The target was a nucleotidyltransferase domain-containing protein from Clostridia.

Target sequence: MPYNVKIELENLLKEINQVSDVNFIYLFGSYAYGNPNEDSDLDICIVTNDKSKRKIEIMKLIRKSISKVATMPVDLLVYYSDEFNERAKLECTMEHEILLQGVKLYG

Starting minibinder sequence: MDRRELLELLTRIFLQIFLENDPDTAYRAIRAMVDEYAGGDEELRAVFVEAAYKAFREYRKALKQQ

The two are predicted to dock like this:
Amino acid sequence: MPYNVKIELENLLKEINQVSDVNFIYLFGSYAYGNPNEDSDLDICIVTNDKSKRKIEIMKLIRKSISKVATMPVDLLVYYSDEFNERAKLECTMEHEILLQGVKLYG
Amino acid sequence: MDRRELLELLTRIFLQIFLENDPDTAYRAIRAMVDEYAGGDEELRAVFVEAAYKAFREYRKALKQQ
């Protein structure tokens, strides 16, 4: 992983953890298991313990917070823990791929 | 047909399934196809699973352009 991407991810993680009670965070997509190019997004999967808010509200809070530090395009997915775990059990799902091949950034 | 050609074919088929259905319905159809056509053949099953991953990523890209 390039050093600038590592620094970018560290800055993003700091902001994300200030906004939501996070169970774990994965990097997925081209930066995790593909061949990223200059147009590639950082694909971040956030699994939250915070069921007091709707996922769309958590997403908005996170996007607002990371917009202050982000220097690369970021594609966010937000799941509740039980939701992610149930889908990750199913072969062929993106959640299954993330669990098996994603880079765990937090948790 | 070689592995790469099969992967490309399956990716196109699975992408169309995602485009025509909600994601849960699409995944159920894809899993049924994996079970029916790959069965317990681990190598063939891996190609189907990889195609599902690639198709969903392309589907997500298509959604972001809308």
């Amino acid at each position: 992983m390039p050093y600038n991407v590592k620094i970018e991810l560290e800055n993003l993680l700091k902001e994300i953890n200030q906004v939501s009670d996070v169970n774990f965070i994965y990097l997925f997509g081209s930066y995790a298991y593909g061949n990223p190019n200059e147009d590639s997004d950082l694909d971040i999967c956030i699994v939250t313990n915070d069921k007091s808010k709707r996922k769309i509200e958590i997403m908005k809070l996170i996007r607002k917070s990371i917009s202050k530090v982000a220097t690369m395009p970021v594609d966010l997915l937000v799941y509740y823990s039980d939701e992610f775990n149930e889908r990750a059990k199913l072969e062929c799902t993106m959640e299954h791929e993330i669990l098996l091949q994603g880079v765990k950034l937090y948790g | 047909m070689d592995r790469r050609e099969l992967l490309e074919l399956l990716t196109r088929i699975f992408l169309q399934i995602f485009l025509e259905n909600d994601p849960d319905t699409a995944y159920r159809a894809i899993r049924a196809m994996v079970d029916e056509y790959a069965g317990g053949d681990e190598e063939l099953r891996a190609v189907f699973v990889e195609a599902a991953y690639k198709a969903f990523r392309e589907y997500r890209k298509a959604l972001k352009q809308q």

All structures and effects on binding were computed rather than measured, and are best read as plausible predictions.

The first mutant, R31Y, was inferior by the score to the starting design, which remained the parent sequence. R31, in binder helix 2, had rested against target L90. With tyrosine there, the binder could not be placed reliably, so the new contacts were unknown.

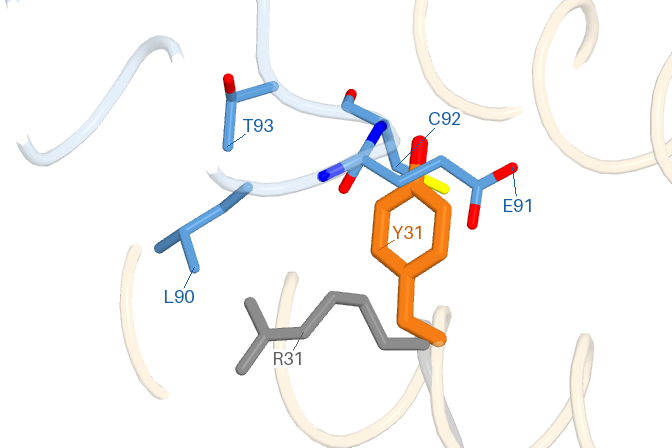
R31Y overlaid on the parent pose near target L90, E91, C92 and T93, with the old side chain in gray, the new one in orange and target residues in blue. Only one of the repeated predictions is pictured each time, with dashes for its possible hydrogen bonds; a bond that most other predictions lack is treated as absent in the text.

D24F, also in helix 2, scored as inferior to the parent sequence. The aspartate had formed a salt bridge with target R87, which an uncharged aromatic ring cannot reproduce. The modelled complex was too uncertain to interpret further.

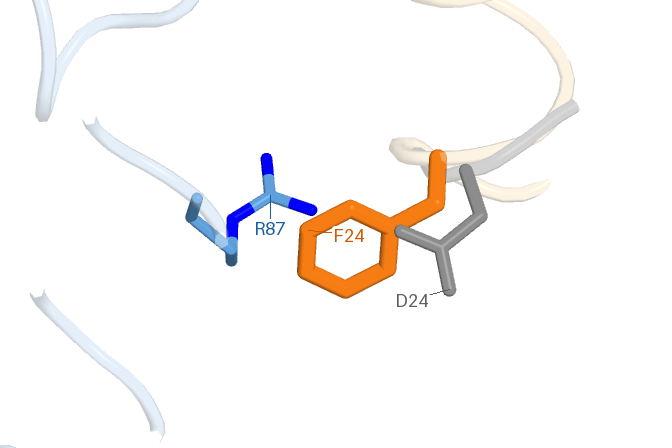
D24F overlaid on the parent pose beside target R87.

The V34L mutant was superior by the score. Valine at this helix 2 position had only grazed target C92, whereas leucine packed against target E91, presumably because of its longer reach. Binder Y53 also gained a hydrogen bond to the backbone of that glutamate. The edit was carried forward.

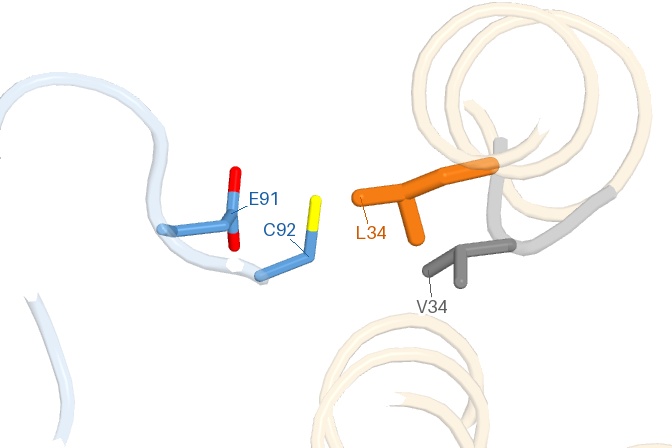
V34L with target E91 and C92.

R31Q gave a mutant far superior by the score. Glutamine kept the arginine's contact with target L90, added packing against target C92 and hydrogen-bonded to target E91, suggesting that a shorter, neutral polar side chain fitted this loop more closely. Binder I30 also came to rest on target C92. The gain came although binder D35 now lay near the like charge of target E91 and binder R60 lost a salt bridge to target D43. The parent sequence now carried R31Q and V34L.

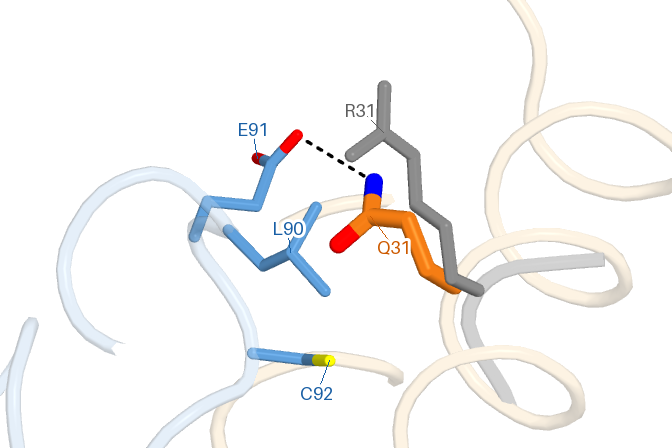
R31Q with target L90, E91 and C92.

By the score, Y27P was far inferior to the parent sequence. The helix 2 tyrosine had lain against target R87, C92 and T93 and hydrogen-bonded to the backbone of target M94. Proline only brushed target R87 and T93 and, lacking a backbone NH, may also have strained the helix. New hydrogen bonds from binder Q31 to the target backbone did not compensate.

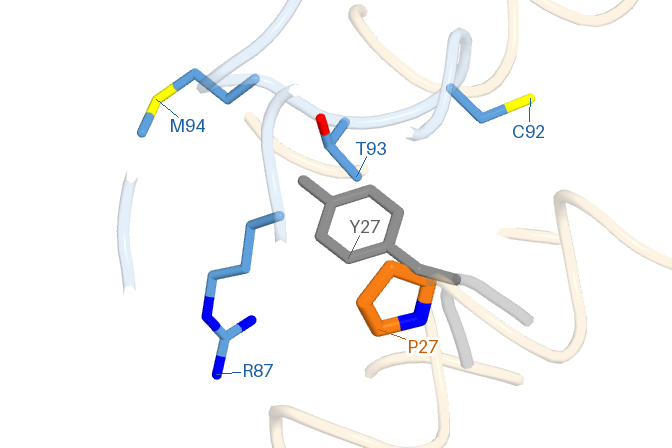
Y27P with target R87, C92, T93 and M94.

The helix 3 edit R60M was inferior by the score. It exchanged a salt bridge with target D75 for hydrophobic contact with target L77 and M94. Among other shifts, binder Q31 left target L90 and bonded to the loop backbone, while binder Y53 met target Y33 but lost its hold on target E91 and C92. Either the missing charge pair or this rearrangement could have been responsible.

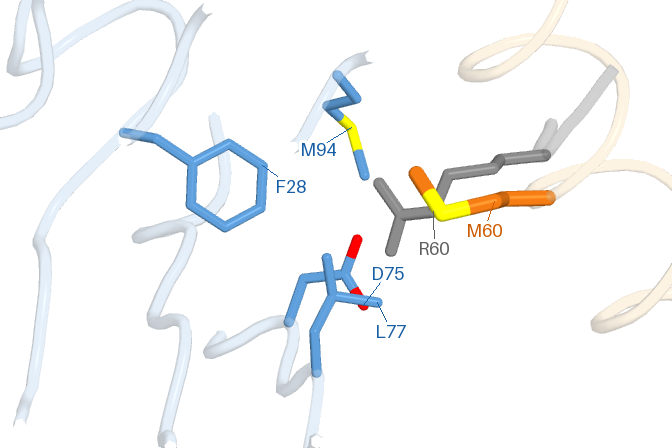
R60M with target F28, D75, L77 and M94.

D2S left the score essentially unchanged and was not retained. Neither aspartate nor serine at this binder loop position made a consistent contact with the target.

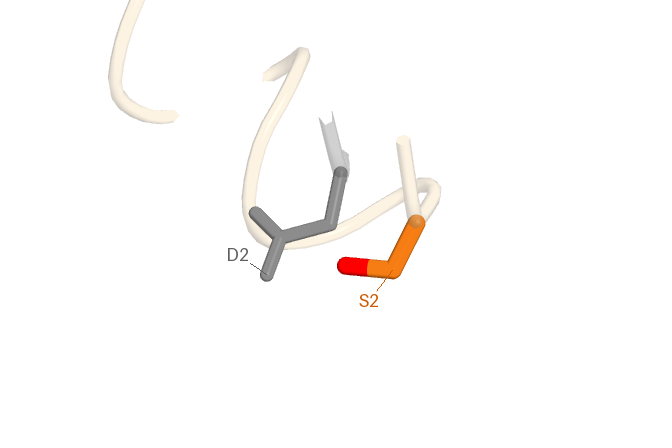
D2S, with no target residue close enough to be drawn.

The Q31L mutant scored as inferior to the parent sequence. Leucine packed against target E91 and C92, but gave up the glutamine's contact with target L90 and its hydrogen bond to target E91. Binder I30 also lost its packing, and binder Y53 its hydrogen bond. Because the two side chains are similar in size, the result suggested that the amide itself mattered.

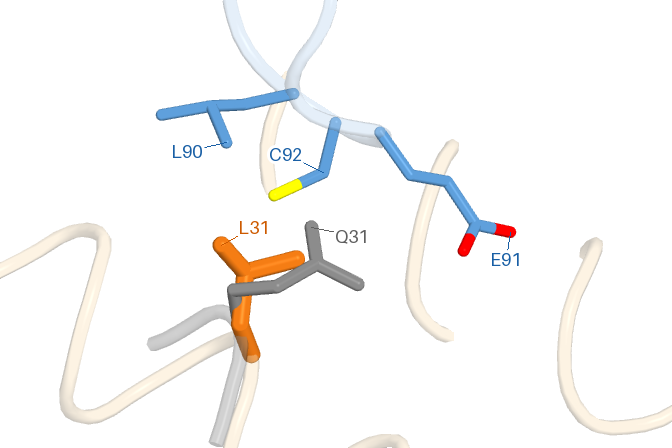
Q31L with target L90, E91 and C92.

Y53F, in helix 3, was inferior by the score. The ring still lay against target C92, T93 and E97, but without a hydroxyl it no longer bonded to the backbone of target E91. That loss was a likely cause, although binder Y27 also slipped off target R87 and binder R60 regained its salt bridge to target D43.

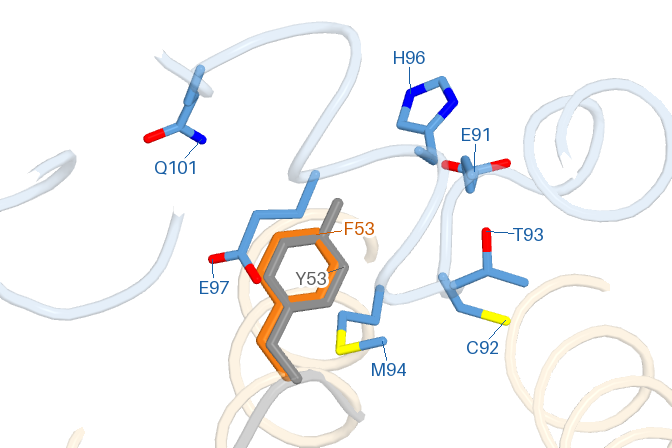
Y53F with nearby target residues, including E91, C92, T93 and E97.

Together, Y27I and V49A made a mutant that was far inferior by the score. Of the tyrosine's contacts, isoleucine kept only the packing against target T93. In helix 3, alanine scarcely reached target E91, on which valine had rested, and binder R57 lost its salt bridge to target E97. The result resembled that of Y27P, but the share of each edit could not be separated.

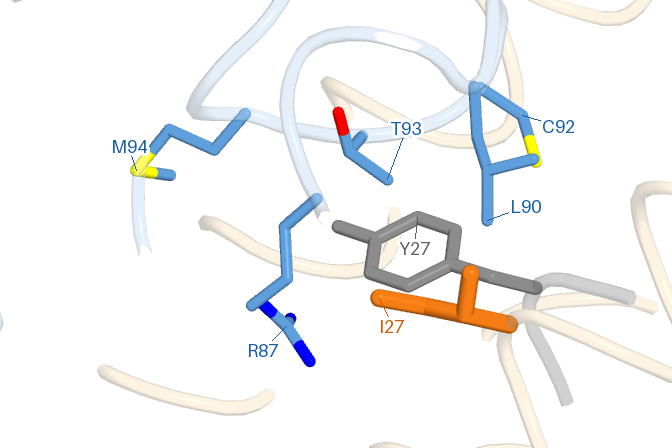
Y27I with target R87, L90, C92, T93 and M94.

A mutant carrying Q31F and K64R scored as far inferior. In the parent sequence, Q31 had engaged target L90, E91 and C92, and K64 in helix 3 had paired with target D75. No dependable arrangement was predicted for the mutant. Since arginine preserves the charge and R31Y had also left the placement uncertain, the ring at position 31 was the likelier, though unproven, cause.

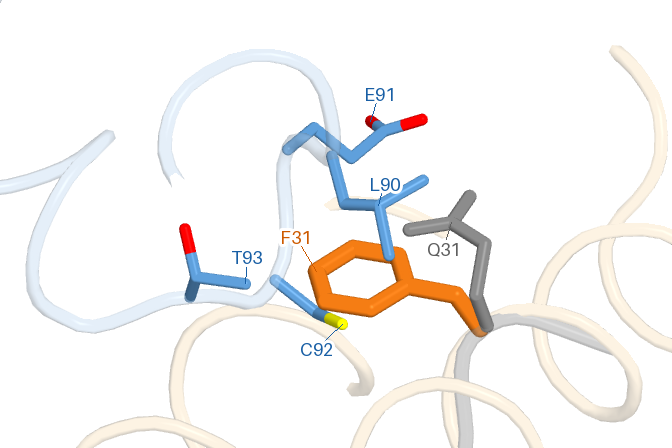
Q31F overlaid on the parent pose near target L90, E91, C92 and T93.

L34R combined with R45Y was far inferior by the score. Both original residues had contacted target E91, L34 by packing and R45, from helix 3, through a salt bridge. Moving the positive charge to helix 2 apparently did not replace that arrangement, but the predicted complex was too uncertain to show why.

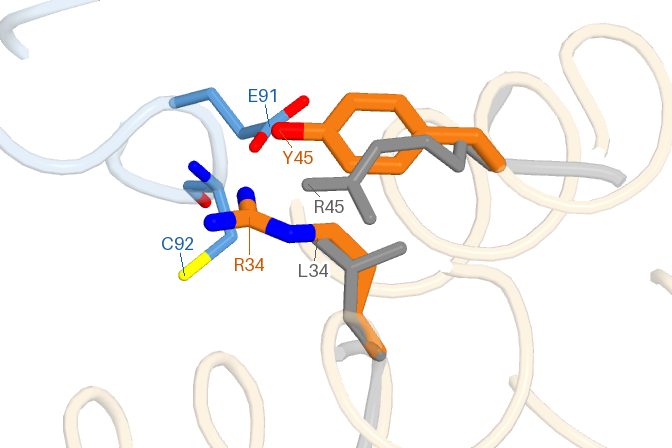
L34R and R45Y overlaid on the parent pose near target E91 and C92.

The score placed Y53K as inferior to the parent sequence. Lysine formed a salt bridge with target E97, but lost the tyrosine's packing against target C92 and T93 and its hydrogen bond to the backbone of target E91. Binder Q31 and V49 picked up contacts on that loop, yet these and the new charge pair seemed a poor exchange for the ring and its hydroxyl.

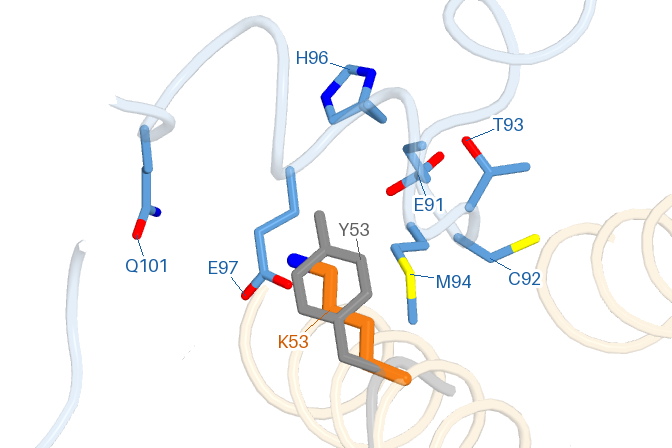
Y53K with nearby target residues, including E91, C92, T93 and E97.

With D24Q and Y53Q, the binder was far inferior by the score. At position 24, the salt bridge to target R87 became a hydrogen bond. At position 53, glutamine touched target E97 but made none of the tyrosine's contacts with target E91, C92 and T93. Either edit, or both, may have contributed.

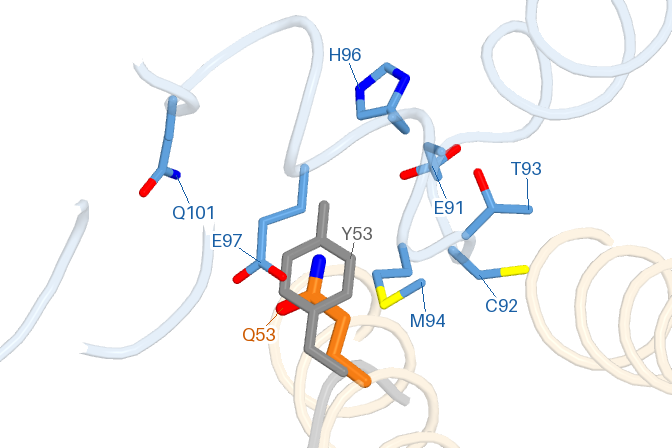
Y53Q with nearby target residues, including E91, C92, T93 and E97.

P23I, in helix 2, was comparable to the parent sequence by the score and was not kept. Isoleucine, like proline, made only glancing contact with target R87.

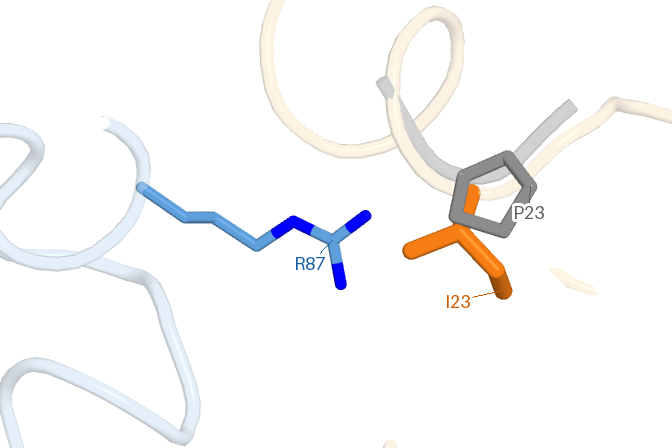
P23I with target R87.

The mutant with P23V and L34V was superior by the score and became the parent sequence. Binder V23 remained at the fringe of target R87, and the restored V34 had less contact with target E91 than leucine had, so neither side chain directly explained the gain. Binder Q31, however, added hydrogen bonds to the backbone of target E91 and C92 while keeping its other contacts. The best size at position 34 may have depended on residue 31, which was arginine when leucine was favored, but neither edit was tested alone in this background.

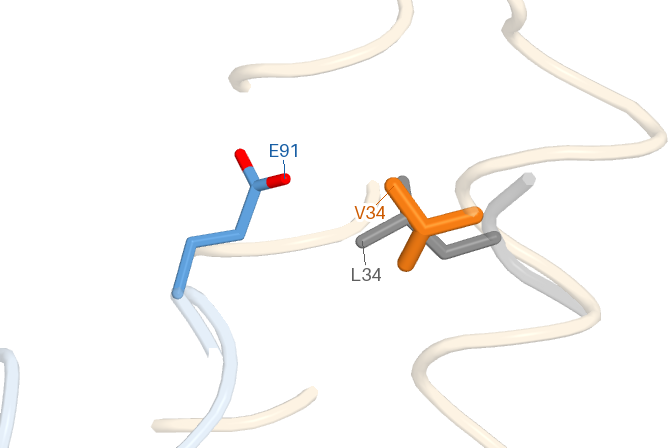
L34V with target E91.

D24Y scored as inferior to the new parent sequence. The salt bridge to target R87 disappeared, the tyrosine found no lasting contact, and binder Y27 lost its packing against the same arginine. As with D24F, a bulky, uncharged ring appeared ill-suited to this site.

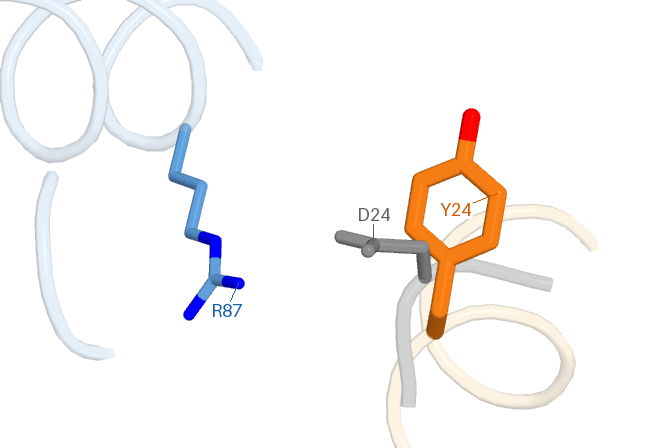
D24Y with target R87.

Pairing V23E with Y53R produced a mutant inferior by the score. Binder E23 formed a salt bridge with target R87, which valine had hardly reached. Binder R53 paired with target E97 and hydrogen-bonded to the backbone of target E91 and T93. However, the tyrosine's packing against target C92 and T93 was gone, as was that of binder A52 against target C92. Lost packing may have outweighed the polar gains, although the edits were not separated.

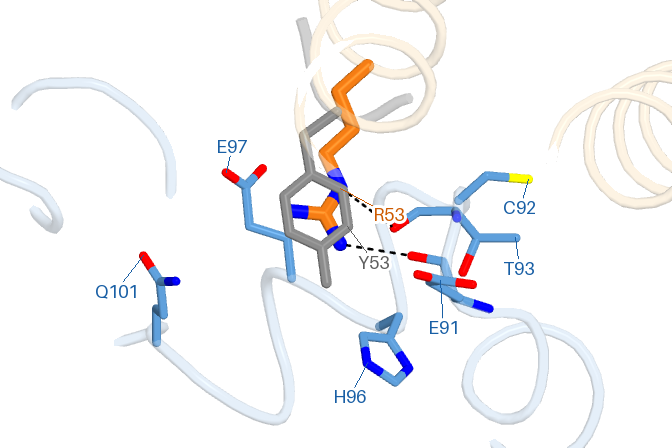
Y53R with nearby target residues, including E91, C92, T93 and E97.

D24E was about level with the parent sequence by the score and was not adopted. Glutamate kept the negative charge but, unlike aspartate, held no persistent contact with target R87. A fixed salt bridge therefore seemed dispensable, and the aromatic edits here may instead have suffered from their bulk or lack of charge.

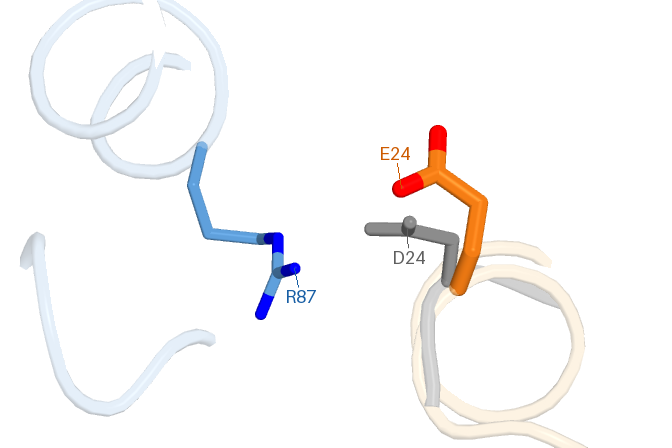
D24E with target R87.

The best design overall was the mutant obtained with P23V and L34V. Because position 34 had returned to valine, it differed from the start only by P23V and R31Q. It was far superior to the starting design by the score, and its interface was predicted with confidence.

Final minibinder sequence: MDRRELLELLTRIFLQIFLENDVDTAYRAIQAMVDEYAGGDEELRAVFVEAAYKAFREYRKALKQQ

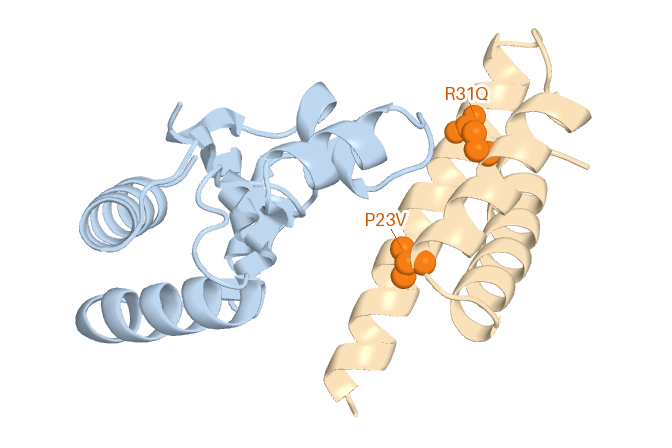
The final complex, with the target in pale blue, the binder in pale orange and the side chains that differ from the start as orange spheres.

Overall, the predictions favored a binder that gripped the target loop from L90 to T93 with both close packing and hydrogen bonds, chiefly through binder positions 27, 31 and 53. Tyrosine was preferred at 27 and 53, where it covered target C92 and T93 and bonded to the target backbone. Glutamine was preferred at 31, where its amide reached target E91 and the loop backbone. Binder I30, V49, A52 and F56 supplied nonpolar packing around this core, and binder R45, R57, R60 and K64 set positive charges against target E91, E97 and D75, although of these only R60 was varied alone. Either acidic residue suited binder position 24, near target R87, and valines at 23 and 34 did well together alongside Q31.

The predictions disfavored aromatic rings at binder positions 24 and 31, arginine or leucine at 31, proline at 27, methionine in place of R60, and every mutant that replaced Y53. Added salt bridges were not predicted to make up for the loss of that tyrosine's fit against the target loop.